The target is an acyl dehydratase from Pseudomonadota: MKFADFKEGDIHELGPVLVDQEESIAFAERYDSQWFHVDPELARDGQWHGLIVSGWFTCALAMRLISREILADSDCYASPGLTYLKWLHPVRPGDQLRMKVRVIEARRSSSKDWLGVVRYQWTLRNQEEIEVLDLEAMTLFKLD

The starting binder is a nanobody (VHH): EVQLVESGGGLVQAGGSLRLSCVASGILDEGYAKAWYRQPPGNERDWVATIQYGNTDYADSVKGRFTVSRDNAKNTLYLQMNSLEPEDTATYYCWDGKNKIWGQGTLVTVSS

Co-folded model of the target and the binder:
């Protein structure tokens, strides 16, 4: 999507994505190697009663959907960050995650006339309609 | 090959304390979780505590009474058990997450 395609109030629905156990463990072994993210047997017996994925892996799944379905061919320039990030409920291997992207603001930059600014809310829900991720991101787009 | 040997079990009165040891025959990788489990008579094996580096986690039933620790120089994992209750009666097992191995267990009996 290019900057002109973003309309305030629009909702884009993405996914589902299946949470793969091997992928989540491989990610956690490299980046977030806490025992309840990497050891299915110990995690089953521990306080979480099963493996839970790293919250950062949940973010990576969201970003994969965004990069492929929203930012592809977009003239994306940069992201200055997130306003907030919340992990609201554990995510587990076998979950199916559906994403909503709500466009909150789409405006031209007041300081750089060659940039568009999009602020949008990304939410993920599992197969039980429980919200697992809520974040607000900003993306800068080059204008033609 | 790495083996684990638990020791320090025995008979103790309610309110008493015991310290269990788990000695490894080889160097244990501190980046992998080490755990204590227990199996009460006639019941399944229950998780008690986990240590990974210096981070510790405990089952709700033992939190505040038990402390897991390690001595890297001795390749030894410890479980300090205080304020023991009859419900703590079990065979206690040490577990290593890297090698996926168990010790043979040490029996703790808490009498009322």
């Amino acid at each position: 999507m290019k900057f002109a395609d973003f309309k305030e109030g629009d909702i884009h629905e993405l996914g589902p994505v299946l949470v793969d156990q091997e992928e989540s463990i491989a990610f956690a072994e490299r980046y977030d190697s806490q025992w309840f993210h990497v050891d299915p047997e110990l995690a089953r017996d521990g306080q979480w009663h099963g493996l839970i994925v790293s919250g950062w892996f949940t973010c990576a799944l969201a970003m994969r959907l965004i990069s492929r379905e929203i930012l592809a061919d977009s003239d994306c320039y940069a992201s200055p960050g997130l306003t907030y990030l919340k992990w609201l409920h554990p995510v587990r291997p076998g979950d199916q995650l559906r994403m909503k992207v709500r466009v909150i603001e789409a405006r031209r930059s007041s300081s750089k006339d060659w940039l568009g600014v999009v602020r949008y809310q990304w939410t993920l829900r599992n197969q039980e309609e429980i919200e697992v991720l809520d974040l607000e991101a900003m993306t800068l787009f080059k204008l033609d | 090959e790495v083996q684990l040997v638990e020791s320090g079990g025995g008979l103790v009165q309610a309110g008493g304390s015991l310290r269990l040891s788990c000695v490894a025959s080889g160097i244990l990788d501190e980046g992998y979780a080490k755990a204590w489990y227990r199996q009460p008579p006639g019941n399944e094996r229950d998780w008690v505590a986990t240590i990974q580096y210096g981070n510790t986690d405990y089952a709700d039933s033992v939190k505040g009474r038990f402390t897991v620790s390690r001595d890297n120089a001795k390749n030894t994992l410890y479980l300090q058990m205080n304020s023991l209750e009859p419900e703590d009666t079990a065979t206690y097992y040490c577990w290593d997450g890297k090698n996926k191995i168990w010790g043979q267990g040490t029996l703790v009996t808490v009498s009322s």

Residues are numbered sequentially along each chain, without an antibody numbering scheme. All structures and binding outcomes here are computed, and none comes from an experiment.

The site comprises the target's helical residues Trp35, Phe36, Glu41, Leu42 and Asp45, and its loop residues Ser33, Gln34, Asp39, Gly46 and Gln47. In the starting model, binder Ala33, Trp47, Thr50 and Asp57 gather around target Trp35, while binder Tyr37 and Trp95 rest against target Leu42. Each substitution is made in the binder and judged against the parent sequence, the best design up to that point.

## Ala35 to Val

Binder Ala35, in CDR1, only grazes target Leu42. Replacing it with Val is predicted to diminish binding sharply. The variant has no reliable docked position, perhaps because two extra methyl groups do not fit here.

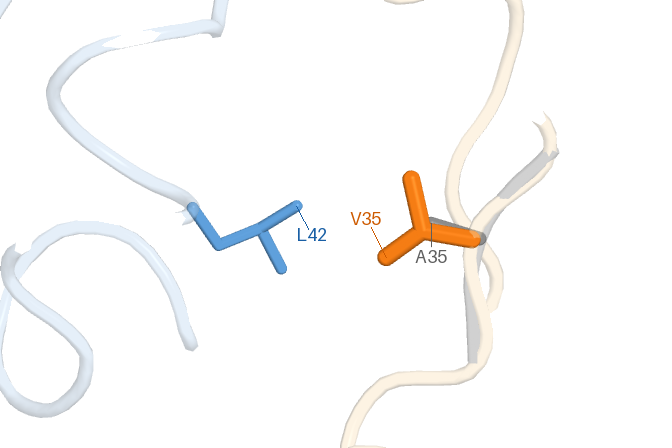
Ala35 to Val overlaid on the parent's pose near target Leu42, with the old side chain gray, the new one orange and target residues blue. These views use one predicted model apiece and draw its polar contacts as dashes; a bond that most other predictions lack is treated as absent in the text.

## Thr50 to Asp

Thr50, in CDR2, lies against target Trp35. With Asp in its place, predicted affinity decreases steeply. No dependable complex emerges, and a carboxylate is probably a poor substitute for threonine's partly nonpolar surface beside the indole ring.

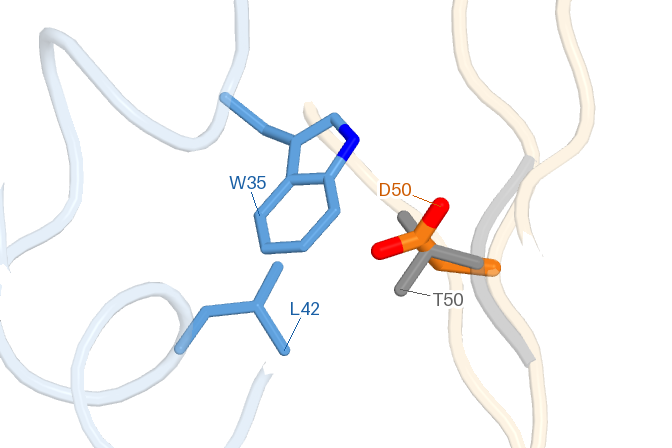
Thr50 to Asp overlaid on the parent's pose, with target Trp35 and Leu42.

## Ala35 to Ser

Here binder Ala35, with its light touch on target Leu42, becomes Ser. This is expected to reduce affinity greatly, and the binding mode becomes uncertain. Since polar Ser and nonpolar Val both fare badly, the position may have room for little beyond a methyl group.

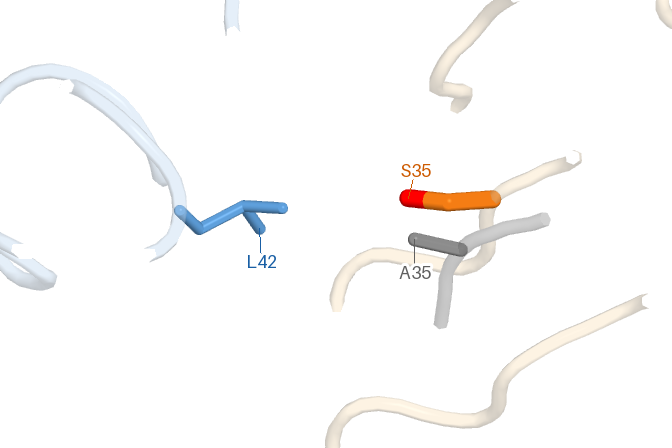
Ala35 to Ser, with target Leu42.

## Ala33 to Pro

Binder Ala33, a CDR1 neighbor of target Trp35, is changed to Pro. Predicted affinity decreases markedly, and the nanobody cannot be placed with confidence. Proline removes a backbone NH and restricts the chain, which could distort the surface that receives the indole.

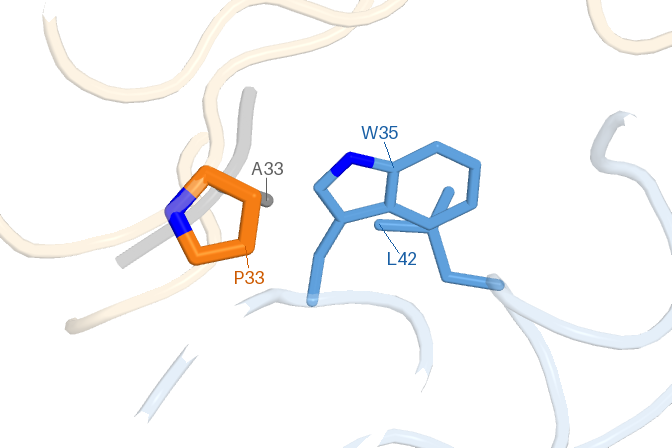
Ala33 to Pro, with target Trp35 and Leu42.

## Gly97 to Asn

Gly97, in CDR3, makes only glancing contact with target Asp39. Asn here is predicted to diminish binding severely. There is no trustworthy pose to inspect, but a side chain might crowd the target or disfavor a loop shape that glycine permits.

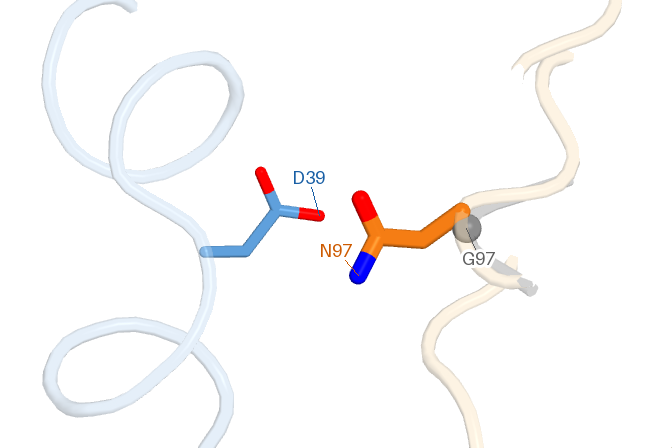
Gly97 to Asn overlaid on the parent's pose, with target Asp39.

## Thr50 to Tyr

This variant puts Tyr where Thr50 meets target Trp35. A large decrease in predicted affinity follows, with no settled binding mode. Aromatic rings can stack, but this one likely needs space that the target's indole already occupies.

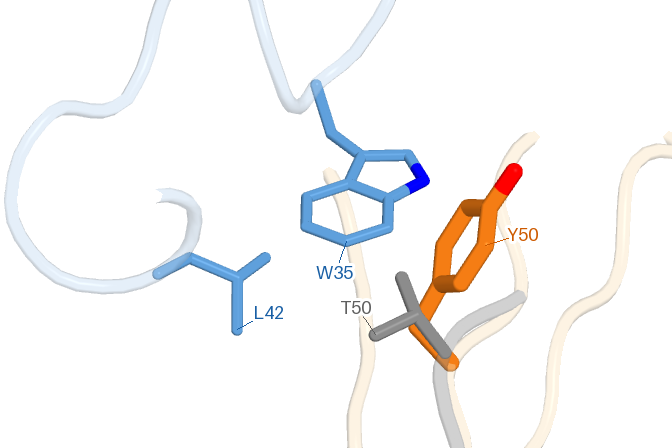
Thr50 to Tyr overlaid on the parent's pose, with target Trp35 and Leu42.

## Asp57 to Trp

Asp57, in CDR2, both hydrogen-bonds to target Trp35 and rests against it. Substituting Trp leaves predicted affinity about the same, and the parent is kept. The new ring contacts target Trp35 and Phe36, so added aromatic packing may offset the lost hydrogen bond.

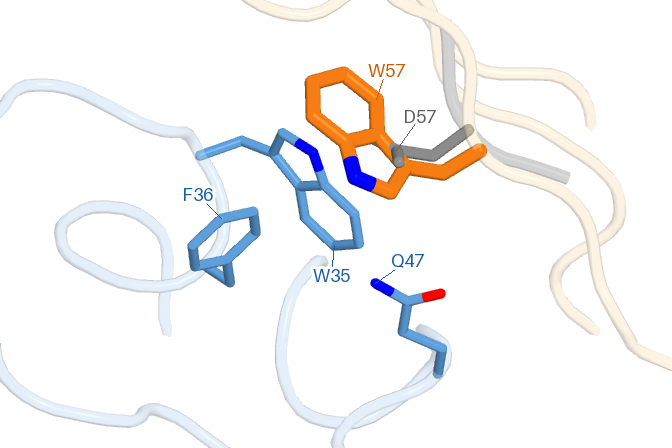
Asp57 to Trp, with target Trp35, Phe36 and Gln47.

## Asp57 to Leu

The same Asp57, a hydrogen-bond partner of target Trp35, now becomes Leu. The substitution is expected to reduce affinity drastically, and the docking is no longer reliable. Leu presumably gives up the hydrogen bond without supplying the broad, flat surface that lets Trp compensate.

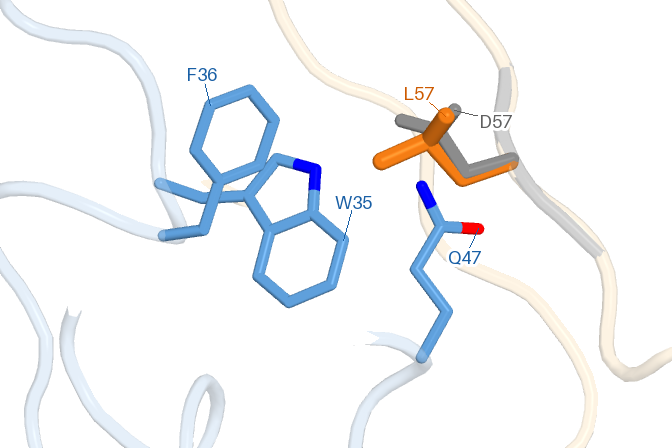
Asp57 to Leu overlaid on the parent's pose, with target Trp35, Phe36 and Gln47.

## Gly97 to Leu

Leu replaces Gly97, which just brushes target Asp39. Predicted affinity decreases heavily, and no convincing pose is found. Asn and Leu differ in polarity yet share an outcome, suggesting that glycine's small size or backbone freedom is what matters.

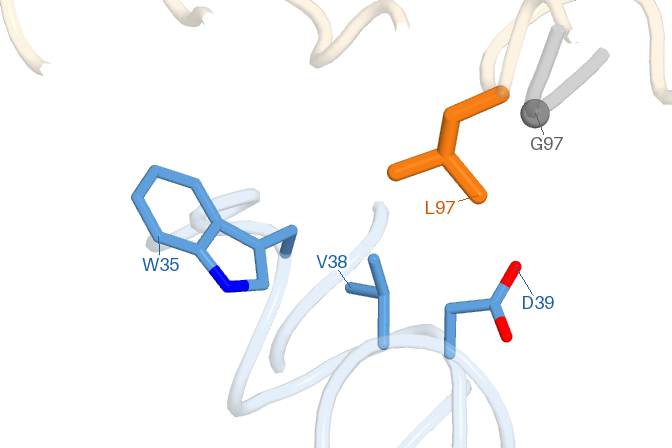
Gly97 to Leu, with target Trp35, Val38 and Asp39.

## Thr50 to Phe

Thr50, beside target Trp35, is exchanged for Phe. This is predicted to diminish binding strongly, leaving the complex poorly defined. Tyrosine's hydroxyl is therefore unlikely to explain the earlier result. Taken together, Asp, Tyr and Phe suggest a need for a compact, uncharged residue.

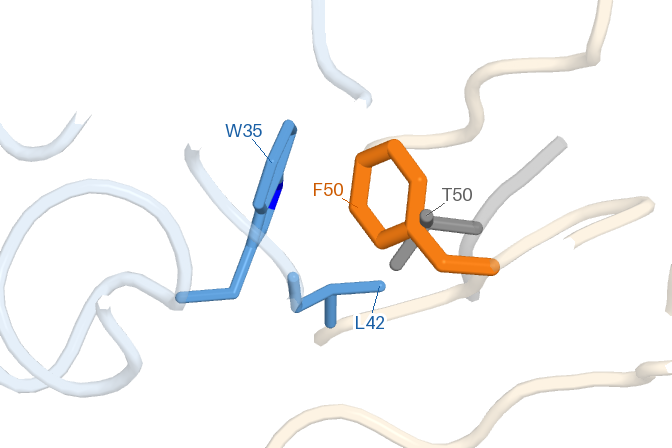
Thr50 to Phe overlaid on the parent's pose, with target Trp35 and Leu42.

## Gly54 to Ser

Gly54, in CDR2, has no consistent contact with the target. Changing it to Ser is expected to reduce affinity substantially, and the nanobody's placement becomes uncertain. Contacts do not explain this, though glycine may support a turn that positions the neighboring CDR2 residues.

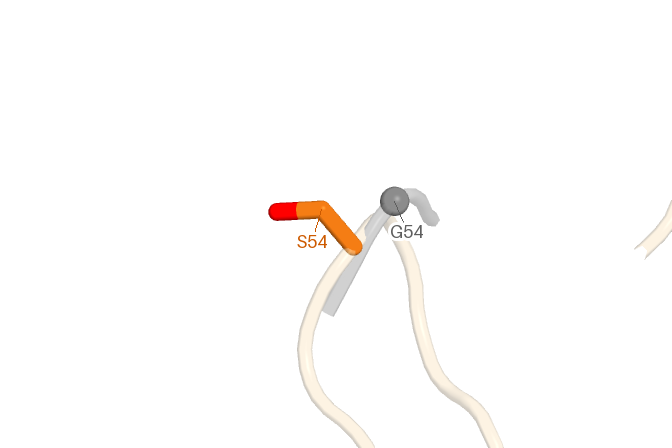
Gly54 to Ser, with no target residue close enough to draw.

## Tyr32 to Lys

Tyr32, in CDR1, makes no lasting target contact and is replaced by Lys. Predicted affinity increases, and this variant becomes the parent. Lys32 makes no lasting contact either, so the cause is unclear. An effect on loop shape or a distant attraction to the acidic site is possible.

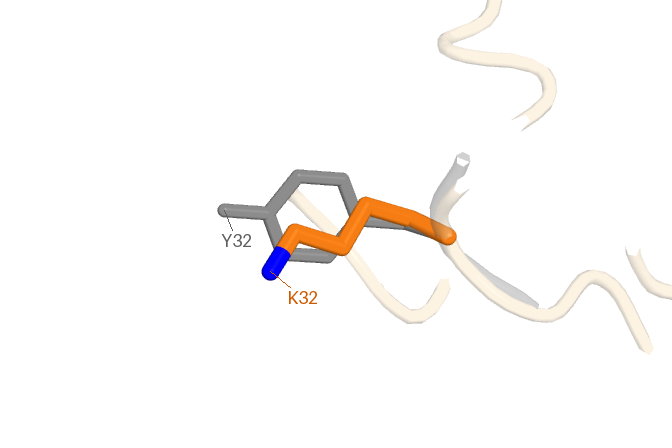
Tyr32 to Lys, with no target residue close enough to draw.

## Lys100 to Arg

Lys100, in CDR3, forms a salt bridge with target Asp39. Arg at this position is predicted to boost binding, and it joins Lys32 in the parent. Arg100 pairs with both target Asp39 and Glu41, probably because its broad guanidinium group can span two carboxylates more readily than lysine's single amine.

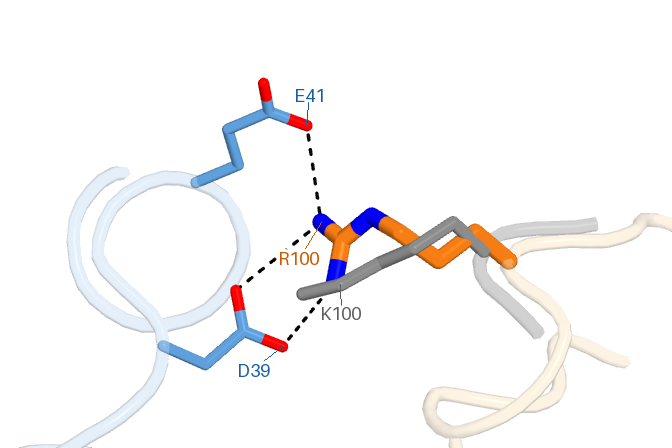
Lys100 to Arg, with target Asp39 and Glu41.

## Tyr53 to Trp

Tyr53, in CDR2, does not steadily touch the target. Exchanging it for Trp is expected to enhance affinity, so the parent now carries Lys32, Trp53 and Arg100. Trp53 settles against target Ser33, and the larger ring plausibly helps by extending the interface at its edge.

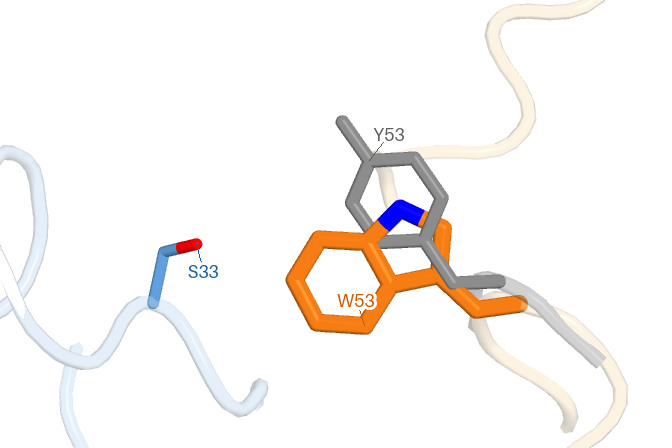
Tyr53 to Trp, with target Ser33.

## Glu30 to Ile

Glu30, a CDR1 residue without a stable target contact, becomes Ile. Predicted affinity is essentially unchanged, and the parent stays. Ile30 also finds no partner, while binder Trp53 loses its contact with target Ser33. That contact alone may therefore not account for the gain from Trp53.

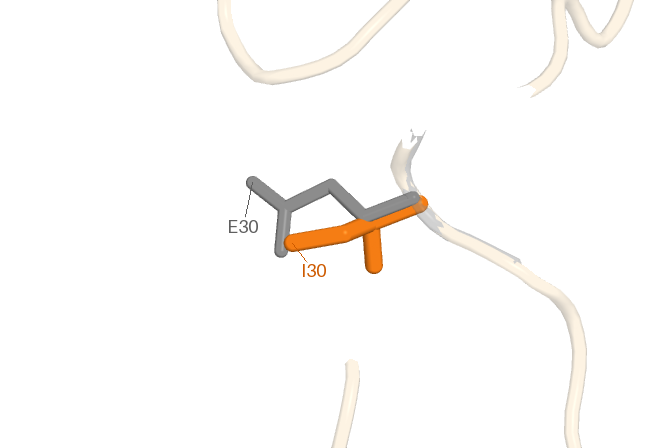
Glu30 to Ile, with no target residue close enough to draw.

## Tyr58 to Leu

Tyr58, in CDR2, has no persistent target contact and is changed to Leu. The effect on predicted binding is negligible, and the substitution is not carried forward. Leu58 likewise stays clear of the target, which may explain the tolerance.

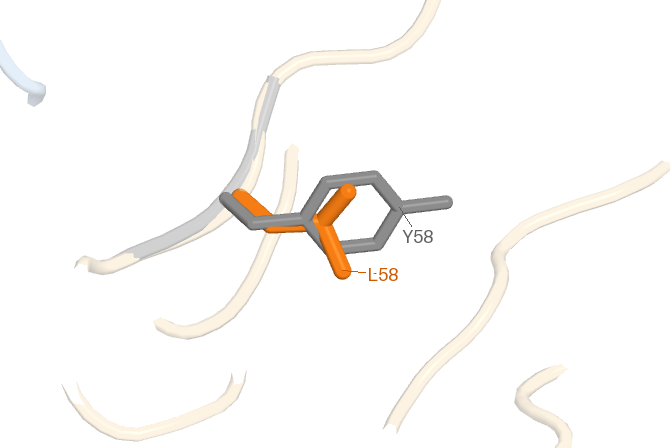
Tyr58 to Leu, with no target residue close enough to draw.

## What the target wants

The best design combines Tyr32 to Lys, Tyr53 to Trp and Lys100 to Arg: EVQLVESGGGLVQAGGSLRLSCVASGILDEGKAKAWYRQPPGNERDWVATIQWGNTDYADSVKGRFTVSRDNAKNTLYLQMNSLEPEDTATYYCWDGKNRIWGQGTLVTVSS

Its predicted affinity is far higher than that of the starting nanobody, although the modelled interface is only moderately certain.

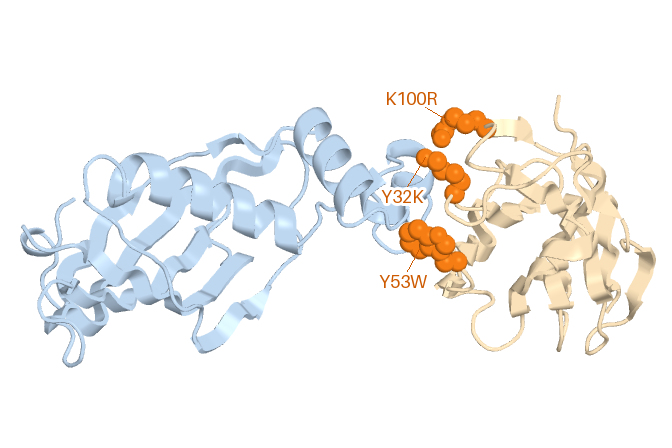
The final complex, with the target pale blue, the binder pale orange and side chains that differ from the start as orange spheres.

The predictions favor a close fit around target Trp35, with small, uncharged binder Ala33 and Thr50 alongside framework Trp47. Binder Gln52 hydrogen-bonds to the backbone of target Ser33 and Trp35, and in the final model also leans on target Gln34 and Trp35. Binder Asp57 now hydrogen-bonds to target Gln47 as well as Trp35. Trp is tolerated in its place, but Leu is not.

Binder Tyr37 and Trp95 cover target Leu42, and Tyr37 also hydrogen-bonds to target Asp45. Neither is varied, nor are binder Trp47 and Gln52, so their roles rest on the modelled contacts alone.

Around this core, the predictions favor binder Arg100 facing target Asp39 and Glu41, Trp53 near target Ser33 and, for less evident reasons, Lys32. They argue against enlarging binder Ala35, putting Pro at binder position 33, placing an acid or aromatic ring at position 50, or giving Gly54 or Gly97 a side chain, even though those glycines make little or no contact with the target.